Designing a minibinder against a DUF4192 family protein

The target is a DUF4192 family protein, with the sequence: MSFQDLPPTWTDHPLSDPCLATDVVDLLVSLGDRHRGTFTVVLCDQDTRYRAALAVDLPSEFEHQGRSLAAGDLCTSALTPIMPAVRTAPGTTMLLALGRPGPPTLPALDTEWATAATRTCQAAQVPLLGFYVATPQHIYEPLRPAVAAA

The starting binder is: MLRYRGIFYKKIEEGSPFYEVIAIFKKSPDEEIILGIFLEKDDAEQYKRDMIEDHGDYLKSIEINEVR

Predicted starting complex, target first:
Amino acid sequence: MSFQDLPPTWTDHPLSDPCLATDVVDLLVSLGDRHRGTFTVVLCDQDTRYRAALAVDLPSEFEHQGRSLAAGDLCTSALTPIMPAVRTAPGTTMLLALGRPGPPTLPALDTEWATAATRTCQAAQVPLLGFYVATPQHIYEPLRPAVAAA
Amino acid sequence: MLRYRGIFYKKIEEGSPFYEVIAIFKKSPDEEIILGIFLEKDDAEQYKRDMIEDHGDYLKSIEINEVR
Repeated sequence: MSFQDLPPTWTDHPLSDPCLATDVVDLLVSLGDRHRGTFTVVLCDQDTRYRAALAVDLPSEFEHQGRSLAAGDLCTSALTPIMPAVRTAPGTTMLLALGRPGPPTLPALDTEWATAATRTCQAAQVPLLGFYVATPQHIYEPLRPAVAAA
Repeated sequence: MLRYRGIFYKKIEEGSPFYEVIAIFKKSPDEEIILGIFLEKDDAEQYKRDMIEDHGDYLKSIEINEVR
């Protein structure tokens, strides 16, 4: 599945559909963003249709080493300042993507990010449509159980 | 430390321009899609370069539009 599979009018389709959401993440989160480390926030309406995207530049590996930093705390820090503005637009929903380098999966790190995102959205009463990790080779949902390899 | 790229988070200051990255894809040549809105021109230019590198074969056009 890739961005090339998006229908021509994909902005009219619900991003609660994980196949569509994966393709949208593939489009919006550039390979450059994934190599640099970027947290992308996609804002959707109450019917879960795309409205806007913004990105948060994540600290470099060097700056990370100079700070006591947990992945979950970084996620919470990135989301907390935007929630008041999101709440001024009733019905807004979120699709989230962690763009990172490294292996296709890092279960402990990726799950910590996704768990922090879920908690932060729940506390702000903003529905989370899904949390994705986008690496240069692979896009997946850390909290979605793998049933079988296709 | 955390740097945000996008105007939904920040209120646009009076008199400051912002920059839209607008794409038209070959599959839907009559539809403009705003892929991102940036406060800094350099961010928009980098994102445009990224989109061309990643998706250039599928783009009919991609432009940056300065808006006041």

Every structure and binding outcome described here comes from computational prediction, and none has been measured in an assay.

Step 1. Q: Do the mutations F8->T and E31->R leave the binder's predicted affinity unchanged? A: No, predicted affinity increases. Both positions lie in loops. Binder E31 only grazes target P8, T9 and T11, whereas arginine rests against T9 and forms a salt bridge with target D12. Binder F8 packs against target L43, L54, A85 and V86, and threonine gives up those contacts, while binder Y4 picks up target P81. The new charge pair is a plausible source of the gain, but the mutations arrive together and neither can take the credit. Both carry forward into the parent sequence, the best design so far.

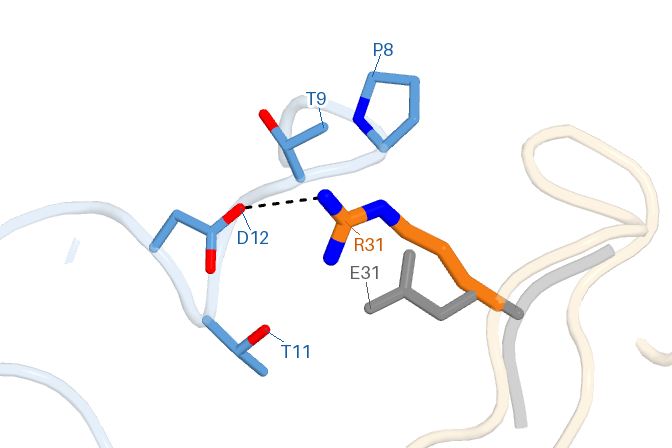
Binder E31->R, with the old side chain in gray, the new one in orange, and target P8, T9, T11 and D12 in blue. Only one of the repeated predictions is pictured each time, with dashes for its possible hydrogen bonds; the description keeps to bonds found in a majority of the models.

Step 2. Q: Rank L35->Y against the parent sequence: which is predicted to bind more strongly? A: The parent sequence, by a wide margin. Binder L35, in the second strand, sits against target L27 and L28 and makes a backbone hydrogen bond to target Y50. With tyrosine, the binder cannot be placed reliably on the target. A larger ring with a polar tip probably fits this hydrophobic spot poorly, and leucine stays.

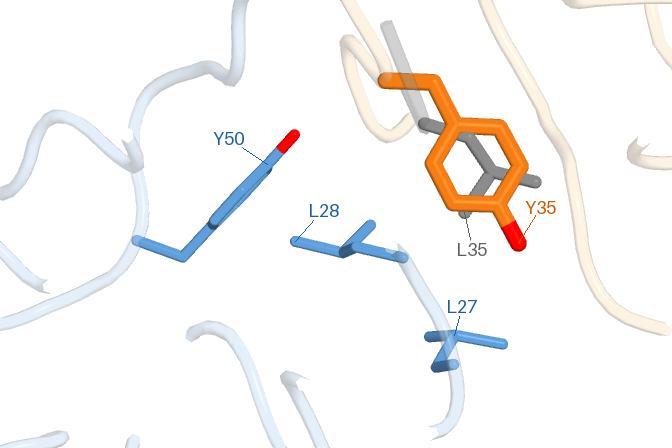
Binder L35->Y with target L27, L28 and Y50.

Step 3. Q: Were the binder to carry T8->L, how would it fare relative to the parent sequence? A: Likely on par with it. Neither threonine nor leucine holds a steady contact from this loop, so restoring a hydrophobic side chain does not restore the packing that phenylalanine had. Elsewhere, binder Y4 loses target P81 and binder L35 loses target L28, at no evident cost. The parent sequence keeps T8.

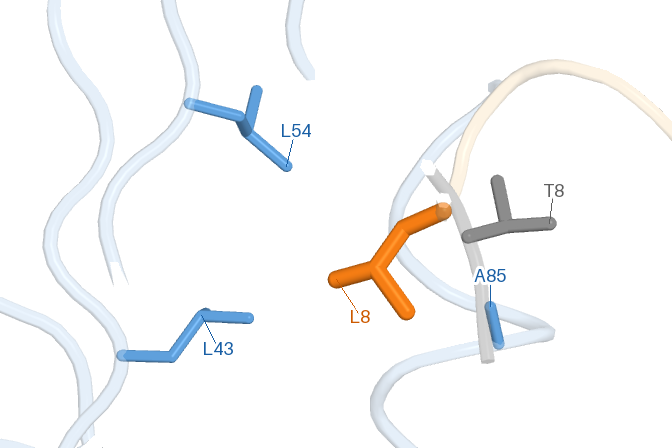
Binder T8->L with target L43, L54 and A85.

Step 4. Q: Is the effect of F25->V with Y47->S on predicted affinity positive, negative, or null? A: Strongly negative. Binder F25, in the first strand, lies against target F3 and L27, and binder Y47, in the second helix, hydrogen bonds to the backbone of target L28. The variant has no dependable binding arrangement. Both replacements are much shorter and may fail to reach their partners, though their shares of the loss cannot be separated. Neither is kept.

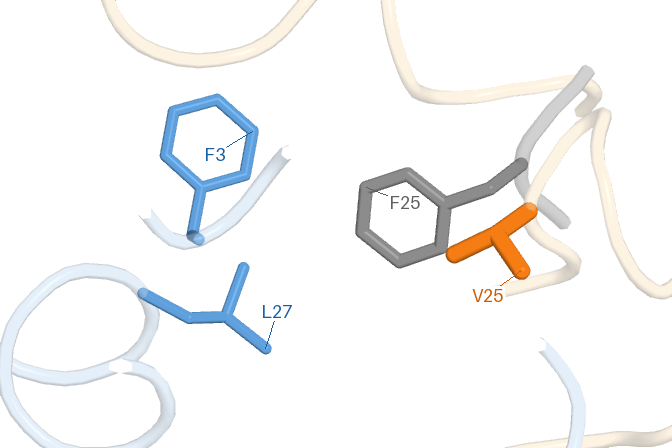
Binder F25->V with target F3 and L27.

Step 5. Q: Does D54->K leave the binder's predicted affinity intact? A: No, predicted affinity drops sharply. Binder D54, in the second helix, nestles against target S30 and L31 and hydrogen bonds to the L31 backbone. With lysine, no convincing complex emerges. A short carboxylate is well suited to accepting a hydrogen bond from a backbone amide, a job that a long, positive side chain presumably cannot take over. Aspartate stays.

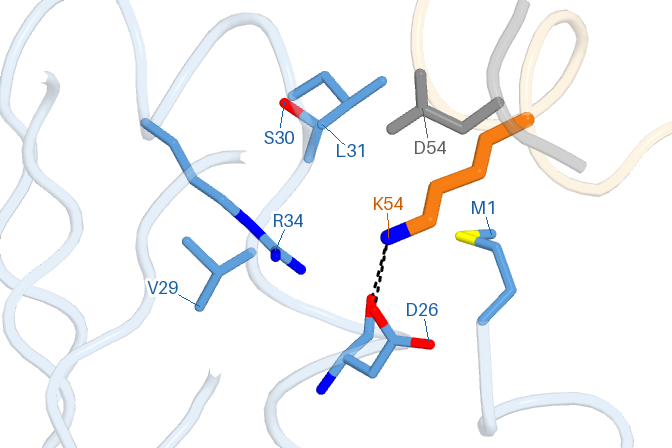
Binder D54->K with target residues including D26, S30, L31 and R34.

Step 6. Q: Rank Y9->F with L35->K against the parent sequence: which is expected to bind more strongly? A: The parent sequence, by far, so both mutations are dropped. In the parent sequence, binder Y9 of the first helix touches target L43 and A85, and binder L35 covers target L27 and L28. The variant's placement is uncertain. Phenylalanine removes only a hydroxyl, while lysine brings a charge to a hydrophobic patch. That makes L35->K the likelier culprit, although this step does not isolate it.

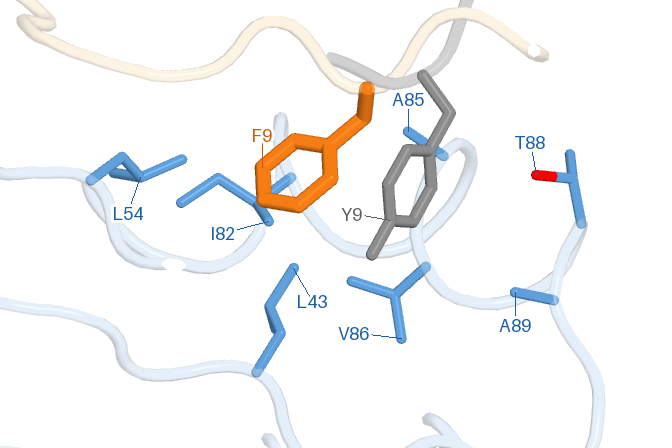
Binder Y9->F with target residues including L43, I82, A85 and V86.

Step 7. Q: Were the binder to carry Y47->N and D54->M, how would it fare against the target? A: Likely far worse than the parent sequence, which stands. Both mutations alter second-helix residues that hydrogen bond to the target backbone, binder Y47 at target L28 and binder D54 at target L31. Asparagine lacks tyrosine's reach, and methionine is a poor hydrogen bond acceptor. Either could explain why the prediction fails to settle on a complex.

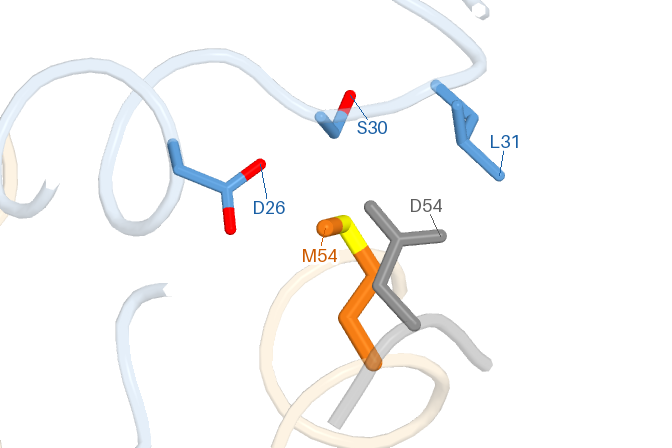
Binder D54->M with target D26, S30 and L31.

Step 8. Q: Is the effect of D54->N on predicted affinity positive, negative, or null? A: Negative, and by a lot. Asparagine is nearly the same size as aspartate and can still hydrogen bond, yet the binder no longer docks with any confidence. This suggests that the charge itself matters beside target S30 and L31. Target L31 begins a helical stretch, where exposed backbone amides often favor a negative partner. Binder D54 is retained.

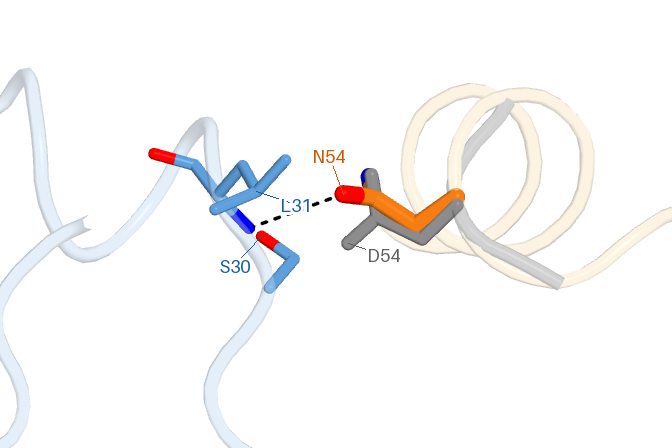
Binder D54->N with target S30 and L31.

Step 9. Q: Does D50->H leave the binder's predicted affinity intact? A: No, predicted affinity falls steeply. Binder D50, in the second helix, contacts and hydrogen bonds to target S30 and forms a salt bridge with target R36, despite lying near the like charge of target D33. The histidine variant yields no trustworthy complex. A bulkier, mostly neutral ring would ease that repulsion but forfeit the salt bridge, which appears to be a poor trade. Aspartate stays.

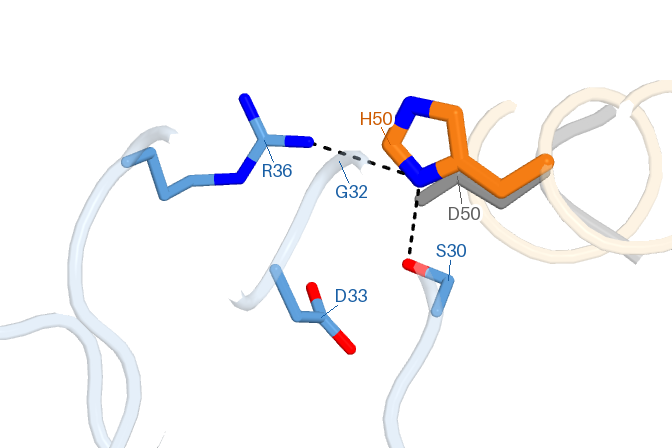
Binder D50->H with target S30, G32, D33 and R36.

Step 10. Q: Rank Q46->R against the parent sequence: which is predicted to bind more strongly? A: The variant appears stronger in the prediction. Binder Q46, in the second helix, only brushes target R36. Arginine lies against that residue and forms a salt bridge with target D57. The added packing and charge pairing seem to outweigh both the nearby positive charge of target R36 and the lost contact between binder Y4 and target P81. Binder R46 joins the parent sequence.

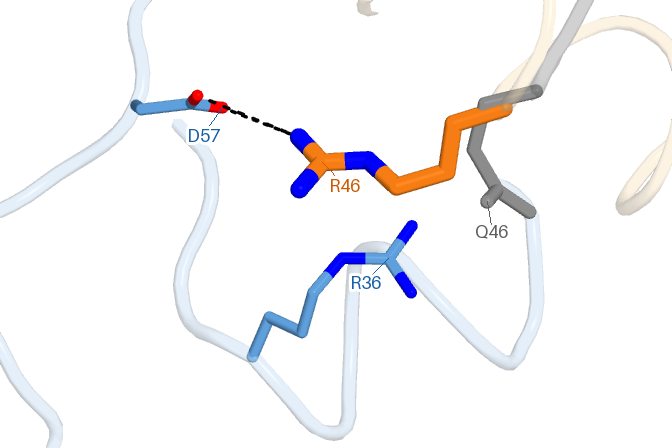
Binder Q46->R with target R36 and D57.

Step 11. Q: Were the binder to carry S28->N and D50->H, how would it fare relative to the parent sequence? A: Likely much worse. Binder S28 rests on target P8 from a loop, and binder D50 engages target S30 and R36. The variant cannot be positioned with confidence. D50->H has a similar effect alone in step 9 and may account for the whole loss, so little can be learned about S28->N. Neither carries forward.

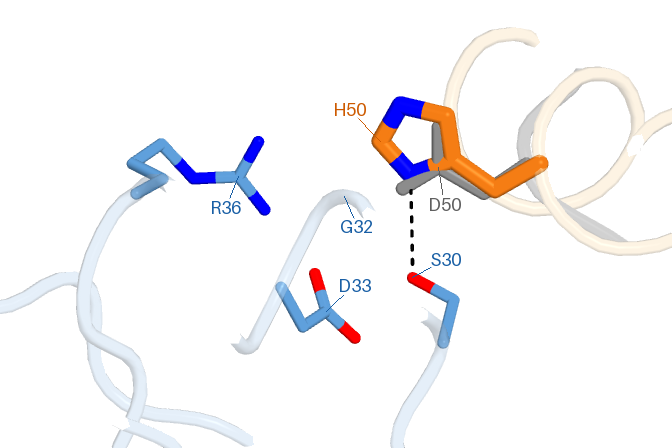
Binder D50->H shown beside target S30, G32, D33 and R36.

Step 12. Q: Is the effect of R46->K on predicted affinity positive, negative, or null? A: Negative. Lysine still leans on target R36 and still sits near its positive charge, but the salt bridge with target D57 is gone. Positive charge alone therefore seems insufficient. Arginine's longer reach and broad guanidinium group are probably what let it engage the aspartate, and it stays.

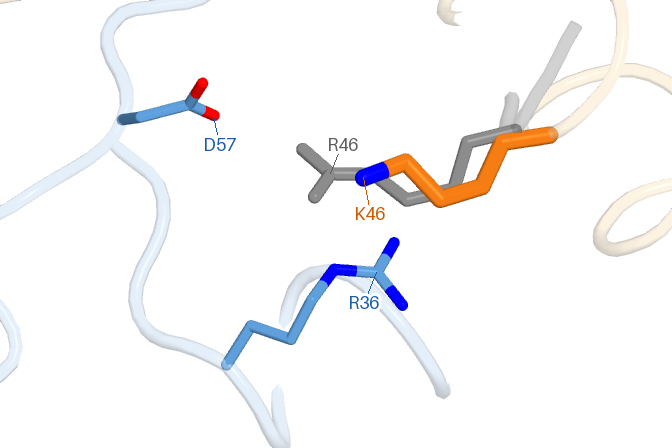
Binder R46->K with target R36 and D57.

Step 13. Q: Does R46->I leave the binder's predicted affinity intact? A: No, predicted affinity drops. The short, branched isoleucine scarcely reaches target R36 and cannot pair with target D57. Removing the repulsion from target R36 apparently does not repay the lost packing and salt bridge. The parent sequence is unchanged.

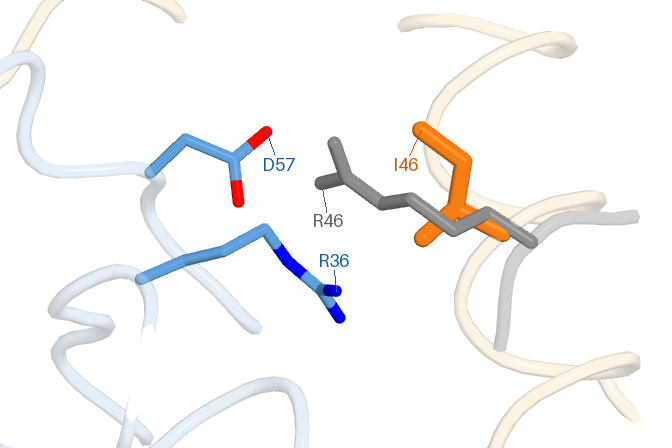
Binder R46->I with target R36 and D57.

Step 14. Q: Rank R31->E with I37->L against the parent sequence: which is expected to bind more strongly? A: The parent sequence. At binder position 31, glutamate hydrogen bonds to target T11 but gives up the packing with target T9 and the salt bridge with target D12. In the second strand, binder I37 shares a backbone-to-backbone hydrogen bond with target A53, which leucine only skims. Binder Y4 gains target P81, and binder Y9 gains target L43 and V86, apparently without making up the difference. Either mutation could be responsible, and both are discarded.

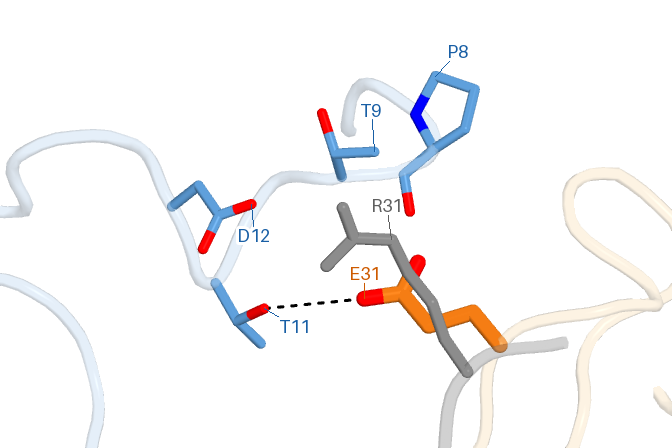
Binder R31->E with target P8, T9, T11 and D12.

Step 15. Q: Were the binder to carry L35->V and D54->G, how would it fare against the target? A: Likely far worse than the parent sequence, which is kept. No reliable complex is predicted. Valine shortens the side chain that meets target L27 and L28. Glycine removes the one that engages target S30 and L31, and may also loosen the binder's helix. The loss fits the other substitutions of binder D54, but valine's own effect remains unknown.

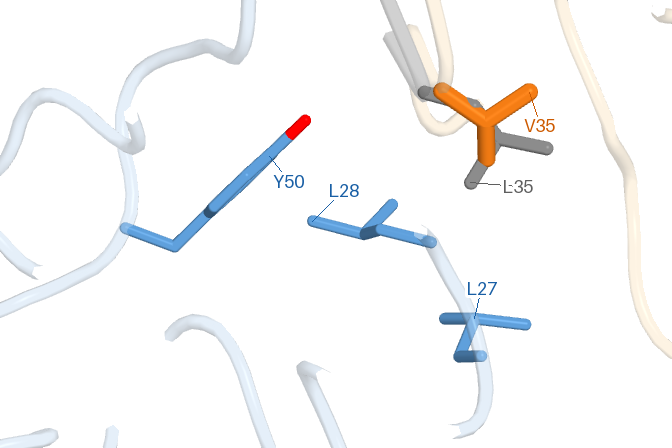
Binder L35->V with target L27, L28 and Y50.

Step 16. Q: Is the effect of K10->Y on predicted affinity positive, negative, or null? A: Negative. Binder K10, in the first helix, has no lasting contact with the target, and tyrosine makes only a glancing one with target I82. Binder D43 is also no longer close to the like charge of target D57, which should help if anything. The contacts do not explain this result. Lysine stays.

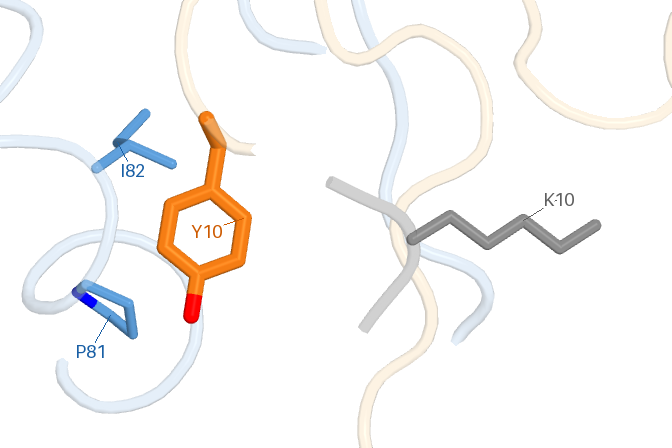
Binder K10->Y with target P81 and I82, the old binder laid onto the new pose.

Step 17. Q: Does G36->Q leave the binder's predicted affinity unchanged? A: No, predicted affinity rises. Binder G36, in the second strand, hardly meets target A53, whereas glutamine packs against both A53 and L54 of the target strand. Binder Y4 also regains target P81, binder L35 recovers its backbone hydrogen bond to target Y50, and binder D43 no longer sits close to target D57. A side chain here probably fills vacant space and may steady the strand, since glycine is so flexible. Binder Q36 enters the parent sequence.

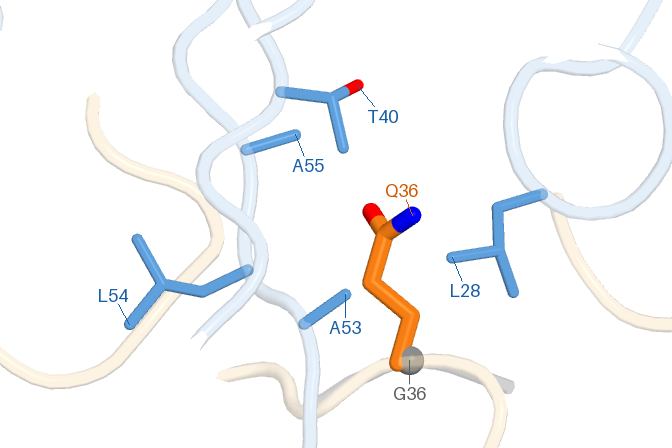
Binder G36->Q with target L28, T40, A53, L54 and A55.

Step 18. Q: Rank M51->Q with H55->K against the parent sequence: which is predicted to bind more strongly? A: Neither; they look about equivalent. In the second helix, binder M51 touches target S30, while glutamine instead hydrogen bonds to the backbone of target L27. Lysine reproduces what binder H55 does, lying against target F3 and L27 and bonding to the L27 backbone. Binder Y9 gains target A85 as binder I33 loses target T11. The exchanges seem to balance, and the parent sequence keeps M51 and H55.

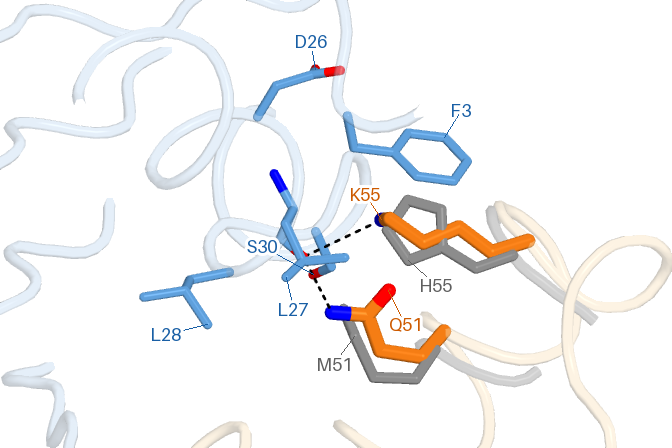
Binder H55->K and M51->Q with target F3, D26, L27, L28 and S30.

Step 19. Q: Were the binder to carry Q36->G and R46->E, how would it fare relative to the parent sequence? A: Likely far worse. Glycine surrenders the packing against target A53 and L54. Glutamate keeps touching target R36 and forms a salt bridge with it, but the bridge to target D57 disappears. Binder R3 also stops packing against target D57, binder D43 comes near that like charge again, and binder L35 loses its bond to target Y50. Undoing step 17 presumably explains part of the drop, and its size hints that the charge reversal adds to it. Neither mutation is kept.

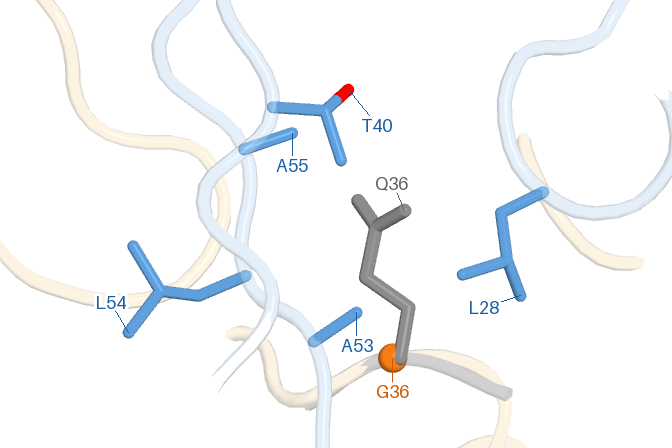
Binder Q36->G with target L28, T40, A53, L54 and A55.

The best design overall is the one from step 17, which carries F8->T, E31->R, G36->Q and Q46->R. It is predicted to bind far better than the starting binder, and its interface is modelled with confidence.

Its sequence is: MLRYRGITYKKIEEGSPFYEVIAIFKKSPDREIILQIFLEKDDAERYKRDMIEDHGDYLKSIEINEVR

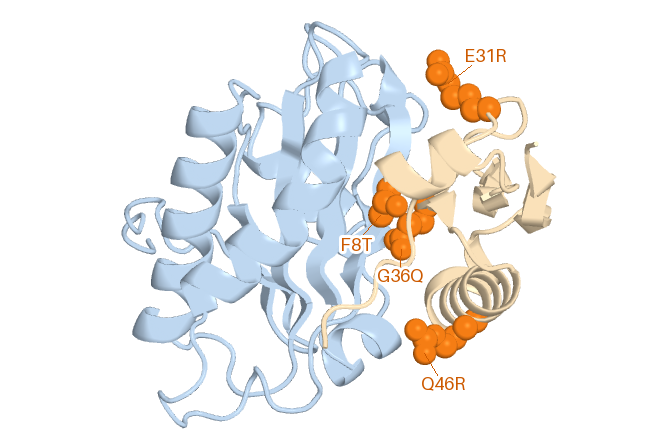
The whole final complex, with the target in pale blue, the binder in pale orange, and the side chains that differ from the start as orange spheres.

Around target S30, L31 and R36, the predictions favor aspartates at binder positions 50 and 54. Every variant that replaces either fares far worse, even with a change as mild as D54->N. At binder position 46 they favor arginine, which reaches target D57 where glutamine, lysine and isoleucine do not. At binder position 36 they prefer glutamine to glycine, probably because it packs against target A53 and L54.

The hydrophobic patch of target F3, L27 and L28 appears well served by binder L35, F25 and Y47, although only position 35 is changed on its own. Paired mutations likewise point, less firmly, to binder R31 opposite target D12 and binder I37 beside target A53. Binder residues 2 to 5 are never varied, but in the modelled complex L2 and Y4 cover target V56 and A78, while R3 and R5 pair with target D57.

The predictions leave some freedom at binder position 8, where threonine and leucine perform alike, and at positions 51 and 55, which accept glutamine and lysine together. They argue against tyrosine at binder positions 10 and 35, shrinking F25 and Y47 together, replacing R46, and giving up the aspartate at position 50 or 54.